# Mutating a nanobody against a DUF2218 protein

The target was a DUF2218 domain-containing protein from Halopseudomonas.

Target sequence: MPQSNATVQTLHGSAYISRLCKHWSHRFDVTLTADEGRIDFGDSKHCVLQALPDGISMEIHAPDQESLESLERVVVDHLLRMAKHDKPSDAVWTRR

Starting nanobody, numbered sequentially along its chain: EVQLVESGGGLVQAGGSLRLSCVASGINARLLLMAWYRQPPGNERDWVATIFDGTKVYADSVKGRFTVSRDNAKNTLYLQMNSLEPEDTATYYCWDDLRNIWGQGTLVTVSS

Structure prediction before any mutation:
């Protein structure tokens, strides 16, 4: 089962996770707590975002490598949009 | 700089079909996550369908009647609407999730 993990640096992790989850909540199956967001995109694609003291931990699951890479791009691009001018660090994905 | 233009709306009798198109133009941009919304007269915009890299998700009210698809070579998103009902009457909008860009809309009127 393809999986990818990354961490980005930001002091605003919980806020960005909350904004992103609310953004997707009426179109996808989303679960949000104070420190964690889970988005189920369908077709065995999902993402878990966890707030850390100085960043966001991201974990992505997809049925194949091509879908995994597409989901990586979608999550990072939307996270950057939620950050607006803050510019979190680049994500470096570790795939399994 | 990315522009979305919807077309294909019109007047159709209940039970009929329409196919909407949304053409994206501008600087080459990756359009991974796109959606259709609709705004019935006097109401807020409601989500209709989303397409993400082959994955398609639909609102309950349109499942089995509407199909979203995409032609990446033409930068065009489609909404095939079958078995139309008067409640489907709305202005239909194409939306680029990443850029928060909307088209101008195309009106669909379904008569009884």
């Amino acid at each position: 089962m393809p999986q990818s993990n990354a961490t980005v640096q930001t002091l605003h992790g919980s806020a960005y996770i909350s904004r992103l989850c609310k953004h997707w909540s009426h179109r996808f199956d989303v679960t949000l707590t104070a420190d964690e967001g889970r988005i189920d995109f369908g077709d065995s694609k999902h993402c878990v975002l966890q707030a850390l003291p100085d960043g966001i931990s991201m974990e992505i699951h997809a049925p194949d490598q091509e879908s995994l890479e597409s989901l990586e791009r979608v999550v990072v691009d939307h996270l950057l949009r939620m950050a607006k001018h803050d510019k979190p660090s680049d994500a470096v994905w570790t795939r399994r | 700089e990315v522009q979305l233009v919807e077309s294909g709306g019109g007047l159709v009798q209940a039970g009929g079909s329409l196919r909407l198109s949304c053409v994206a133009s501008g600087i080459n941009a990756r359009l991974l996550l796109m959606a259709w919304y609709r705004q019935p007269p006097g109401n807020e915009r409601d989500w209709v369908a989303t397409i993400f890299d082959g994955t398609k998700v639909y609102a309950d009210s349109v499942k089995g009647r509407f199909t979203v698809s995409r032609d990446n070579a033409k930068n065009t998103l489609y909404l095939q609407m079958n078995s139309l009902e008067p409640e489907d009457t709305a202005t239909y909008y194409c939306w680029d999730d990443l850029r928060n860009i909307w088209g101008q809309g195309t009106l669909v009127t379904v008569s009884s």

Nobody measured binding here: every structure and outcome below came from a computer prediction.

## Round 1: G54S + D97E

With G54S + D97E, predicted binding moved upward. In the binder's CDR2, serine turned a glancing contact with target D43 into a hydrogen bond. In CDR3, the longer glutamate kept aspartate's hydrogen bonds to target H23, W24 and H78 and its salt bridge to R27, though not the one to R81. Either change could have been responsible, and the pair became the reference.

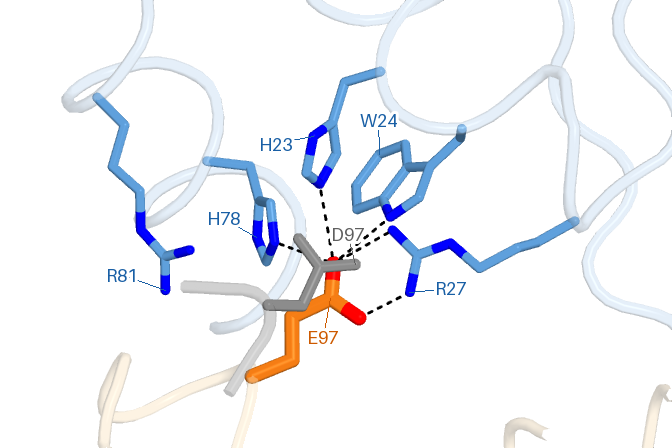
D97E beside target H23, W24, R27, H78 and R81, with the old side chain gray, the new one orange and target residues blue. Dashes in these pictures mark polar contacts in a single prediction; the description keeps to bonds found in a majority of the models.

## Round 2: R30K

Given R30K, the binder was expected to bind about as well as before. Lysine kept the salt bridge that this CDR1 arginine made with target E66, suggesting that either positive side chain would serve. The reference kept arginine.

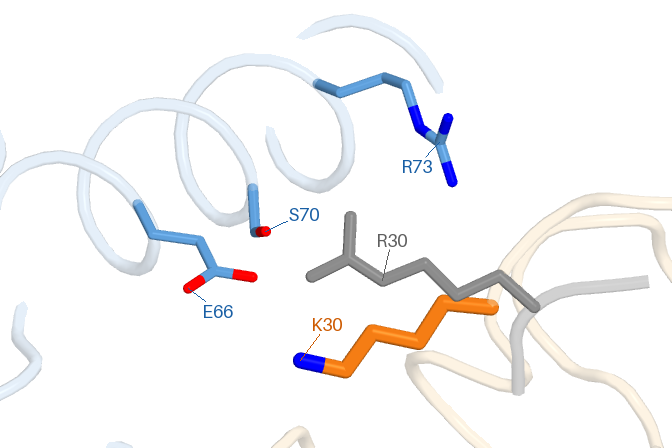
R30K with target E66, S70 and R73.

## Round 3: T55L

Following T55L, predicted affinity fell sharply, and the binder could not be placed reliably. The CDR2 threonine had rested against target G42 and hydrogen-bonded to D43 and K45. Leucine is bulkier and has no hydroxyl, so it probably suited this polar spot poorly. It was discarded.

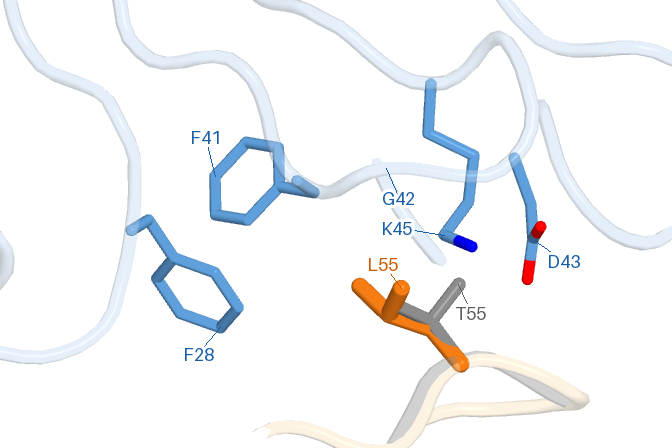
T55L laid onto the reference pose, near target G42, D43 and K45.

## Round 4: L32F + L33R + S54T + L98I

If I had to sum up the prediction for L32F + L33R + S54T + L98I, it would be "much worse". No dependable pose emerged. The three binder leucines had lain along a target helix, touching S70, V74 and D77, while binder S54 bonded to target D43. Putting a charge at position 33, against the target's greasy V74, may have hurt, but none of the four was isolated.

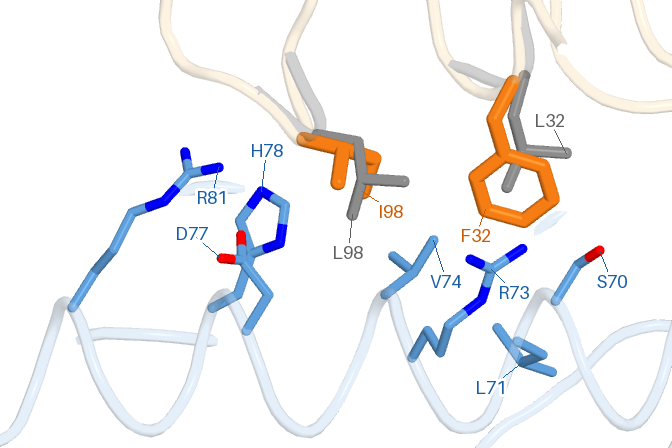
L98I and L32F laid onto the reference pose, along target S70, V74, D77 and R81.

## Round 5: S54A + R99Y

Should S54A + R99Y be made, the model said, recognition would deteriorate badly. Alanine removed the hydroxyl that had bonded to target D43, and tyrosine replaced a CDR3 arginine that only grazed target R81. With no trustworthy pose to inspect, the lost bond was only a suspect. The reference stood.

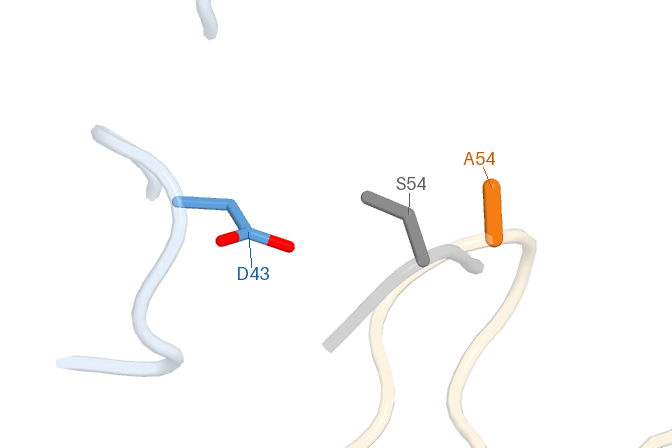
S54A next to target D43.

## Round 6: R30G + F52L + D53E + T55A

The note on R30G + F52L + D53E + T55A read: predicted to bind far worse. The model found no convincing arrangement. Glycine removed the charge paired with target E66, and alanine the hydroxyl beside target D43 and K45. The other two mutations altered a ring nestled among target F41, K45, L71 and V74 and an aspartate bonded to target S67. The blame could not be divided.

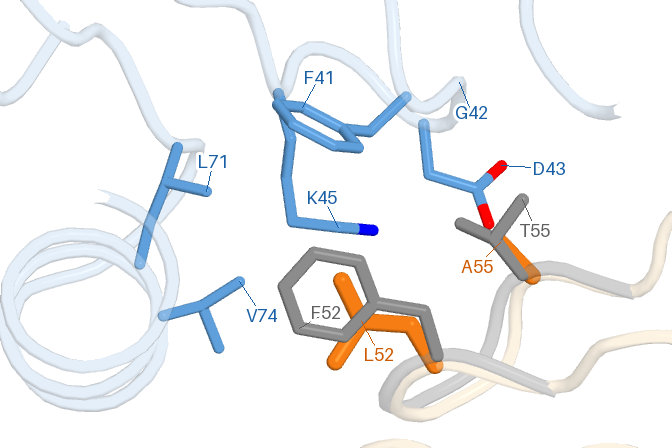
F52L and T55A laid onto the reference pose, near target F41, D43, K45 and V74.

## Round 7: L33F + T50R + F52L + E97R

For L33F + T50R + F52L + E97R, computed binding went steeply downward, leaving the pose uncertain. Binder positions 33 and 52, both against target V74, gained and lost a ring respectively. Arginines landed at 50 and 97, both near target R27, and one replaced its salt-bridge partner. Charge repulsion was a plausible but unisolated cause.

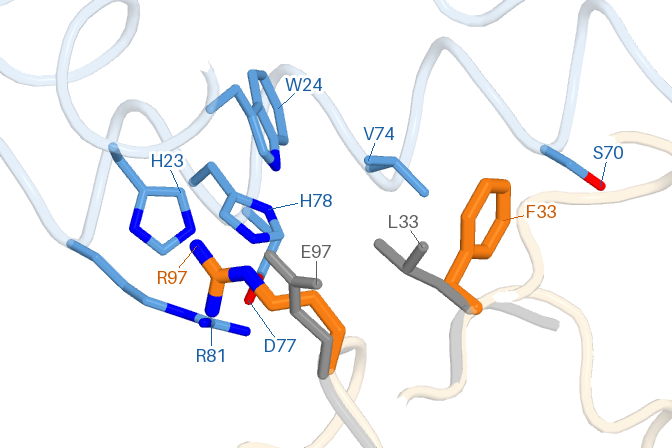
E97R and L33F laid onto the reference pose, near target H23, W24, V74, H78 and R81.

## Round 8: L32Y + V57W + E97Y + L98R

Given L32Y + V57W + E97Y + L98R, the binder was likely to bind much more weakly, and no pose was credible. Larger side chains arrived at binder 32, beside target S70, at 57, near target R27 and F28, and at 98, over target V74 and D77. Tyrosine also removed binder E97's charge. Crowding, the lost salt bridge or both could explain it.

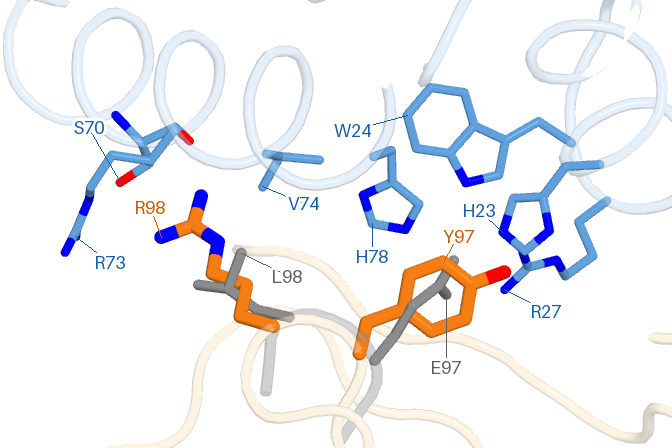
E97Y and L98R laid onto the reference pose, near target H23, W24, R27, V74 and H78.

## Round 9: F52Y + D53S + S54N + T55I

After F52Y + D53S + S54N + T55I, modelled affinity dropped far below the reference. The binder shifted, and its rewritten CDR2 left target F41 through K45. Binder Y52 now hydrogen-bonded to target W24 and R27, S53 skimmed target R73, N54 bonded to target E66 and S70, and I55 leaned on target S70 and L71. These new contacts apparently could not replace the old ones.

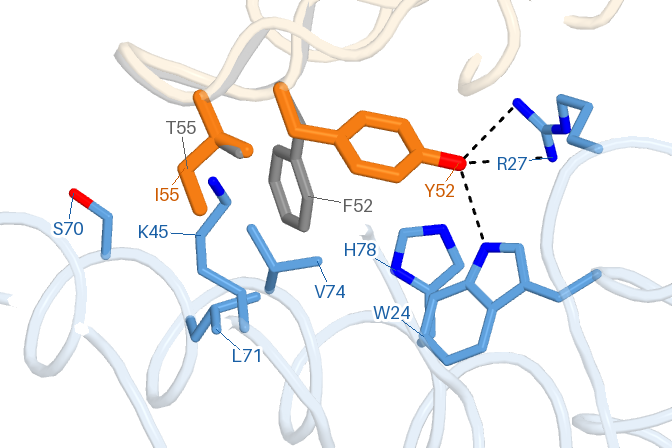
F52Y and T55I with the old binder laid onto the new pose, near target W24, R27, K45, S70 and L71.

## Round 10: F52L

In a word, the forecast for F52L was "better". The smaller leucine stayed against target F41, gave up L71 and V74, and made a backbone hydrogen bond to target K45. Neighbouring binder D53 gained a salt bridge to that lysine, so less bulk perhaps let CDR2 settle more favorably. This became the reference, and suggested that F52L had not been the problem in rounds 6 and 7.

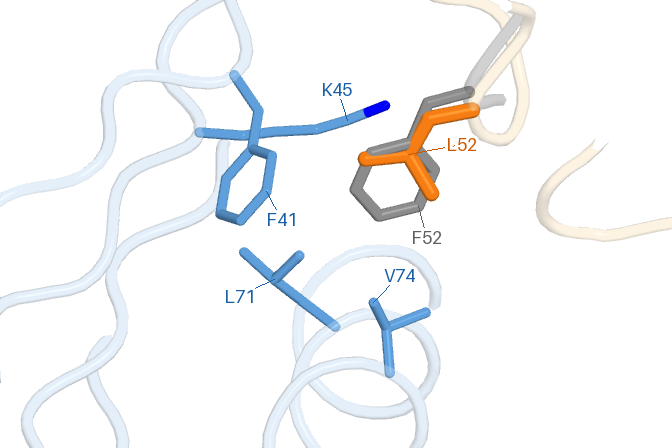
F52L among target F41, K45, L71 and V74.

## Round 11: L33W + L52I

With L33W + L52I, recognition was predicted to deteriorate severely. Tryptophan reached target F28, F41, L71 and V74, where leucine had only brushed V74 and H78. Isoleucine touched target F28 and F41 but lacked the backbone bond to K45, and binder D53 lost its salt bridge there. Extra hydrophobic contact seemed a poor trade for that grip, and both mutations were dropped.

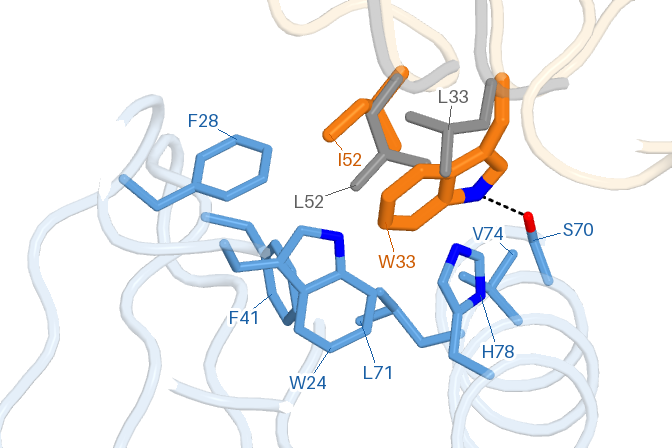
L33W and L52I among target F28, F41, L71 and V74.

## Round 12: R30Y

R30Y was marked as weakening predicted binding. Neither residue held a lasting target contact in this comparison, so the contacts did not explain the result. Losing a positive charge near target E66 might have mattered. Arginine stayed.

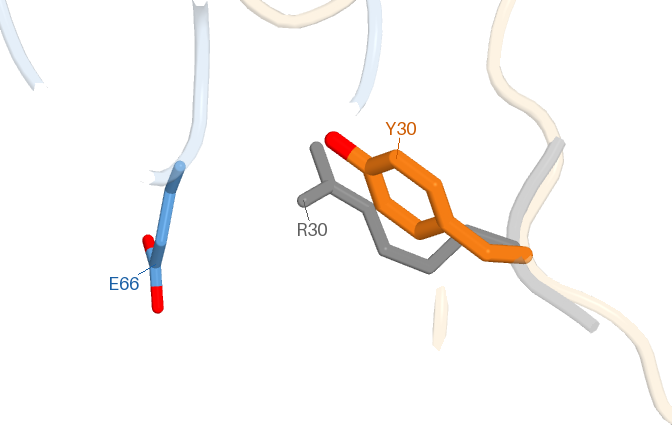
R30Y and target E66.

## Round 13: N28T + A29G + T50V + L98N

Under N28T + A29G + T50V + L98N, expected binding headed upward. The two CDR1 positions made no persistent target contact before or after. Valine, a nonpolar match for threonine's shape, firmed up a faint contact with target R27 and F28. Asparagine kept leucine's contacts with target V74, D77 and R81 and added a hydrogen bond to D77. No single mutation could claim the gain, and all four entered the reference.

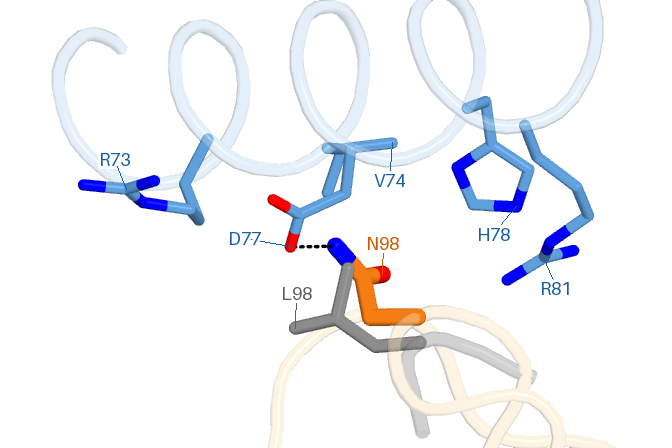
L98N beside target V74, D77 and R81.

## Round 14: S54T + E97K

Given S54T + E97K, the binder would probably bind far worse, and its placement was unresolved. Binder S54 had been only lightly touching target D43 and K45. Binder E97 had held target H23, W24, R27, H78 and R81, so reversing its charge beside two arginines looked the likelier culprit. Neither was kept.

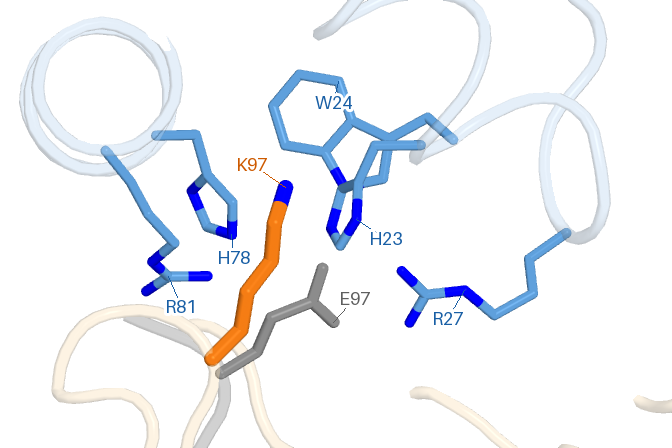
E97K laid onto the reference pose, facing target H23, W24, R27, H78 and R81.

## Round 15: R30S + W95L

Following R30S + W95L, computed affinity decreased greatly. Serine lost arginine's salt bridge to target E66 and hydrogen bond to S70. In CDR3, leucine lost tryptophan's light touch on target H23, R27 and R81. Binder E97 also lost its bond to target W24, hinting that the ring had supported it, though the two mutations were not separated.

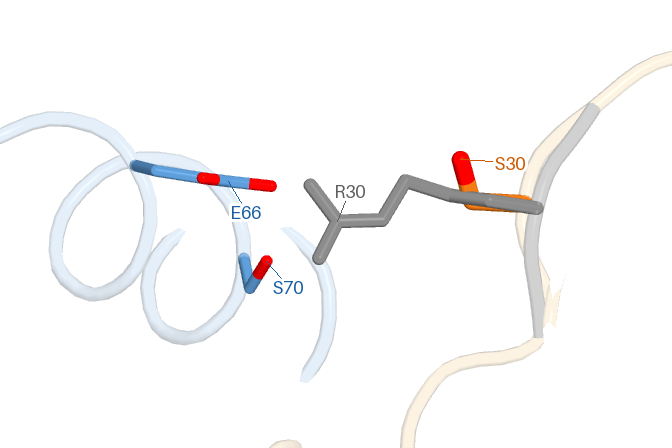
R30S with target E66 and S70.

## Round 16: R30Y + L33F + V50T + N98T

My one-word summary of the prediction for R30Y + L33F + V50T + N98T was "worse". Tyrosine gave up the bonds to target E66 and S70. The threonines loosened the contact with target R27 and F28 and lost the bond to D77. Phenylalanine added target F28 and H78 to leucine's W24 and V74, but the reference held.

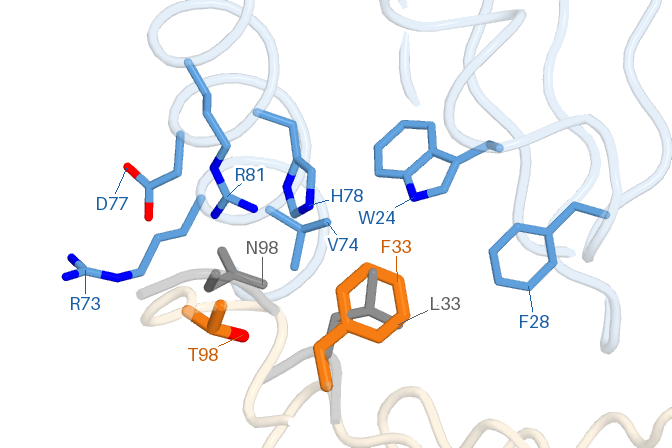
L33F and N98T near target W24, F28, V74, D77 and H78.

## Round 17: R30Y + L33F

With R30Y + L33F alone, recognition was again expected to decline, so the previous round's threonines were not needed for a loss. Tyrosine lost the link to target E66, while phenylalanine spread across target W24, F28, V74 and H78. Since R30Y had hurt by itself earlier, phenylalanine's own effect remained unclear. The pair was set aside.

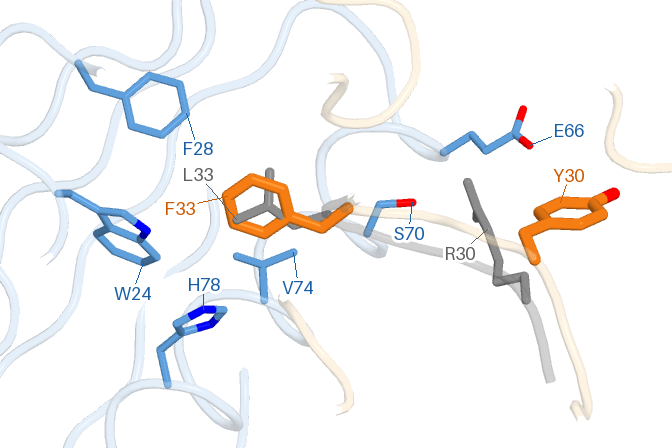
L33F and R30Y near target W24, F28, E66 and V74.

## Round 18: L32V

The annotation for L32V was: no real change in predicted binding. The shorter valine still touched target S70 but no longer R73, suggesting that this CDR1 contact was dispensable. The reference kept leucine.

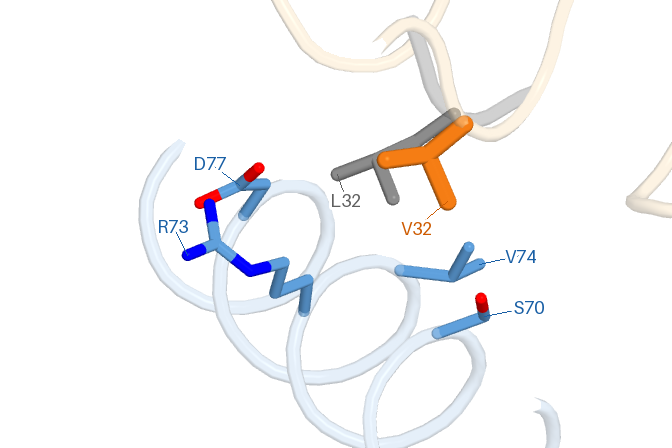
L32V beside target S70 and R73.

## What this target wants

The best design came from round 13 and carried N28T + A29G + T50V + F52L + G54S + D97E + L98N. It had a confidently modelled interface and was predicted to bind far better than the start.

Final sequence: EVQLVESGGGLVQAGGSLRLSCVASGITGRLLLMAWYRQPPGNERDWVAVILDSTKVYADSVKGRFTVSRDNAKNTLYLQMNSLEPEDTATYYCWDENRNIWGQGTLVTVSS

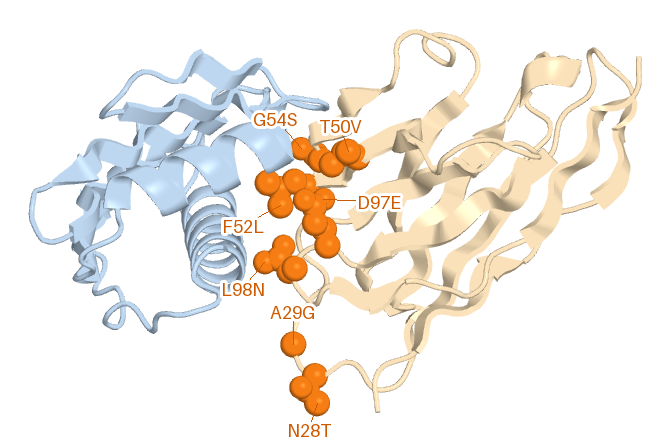
The final complex, with the target pale blue, the binder pale orange and side chains that differ from the start as orange spheres.

The predictions favored two polar anchors. One was glutamate at binder 97, bonding to target H23, W24, R27, H78 and R81, with N98 next door reaching target D77. The other was CDR2, where a small hydroxyl-bearing T55 met target D43 and K45, and D53 paired with K45. A positive residue at binder 30, facing target E66, was also preferred.

Between the anchors, the predictions favored modest hydrophobic side chains: leucine at binder 33 and 52 against target V74, and valine at 50 and 57 against target F28. Binder 32 accepted leucine or valine.

They disfavored leucine at binder 55 and tyrosine at 30, each tested alone. Variants that removed the acid at 97 or enlarged 33 also fared worse, though always alongside other mutations.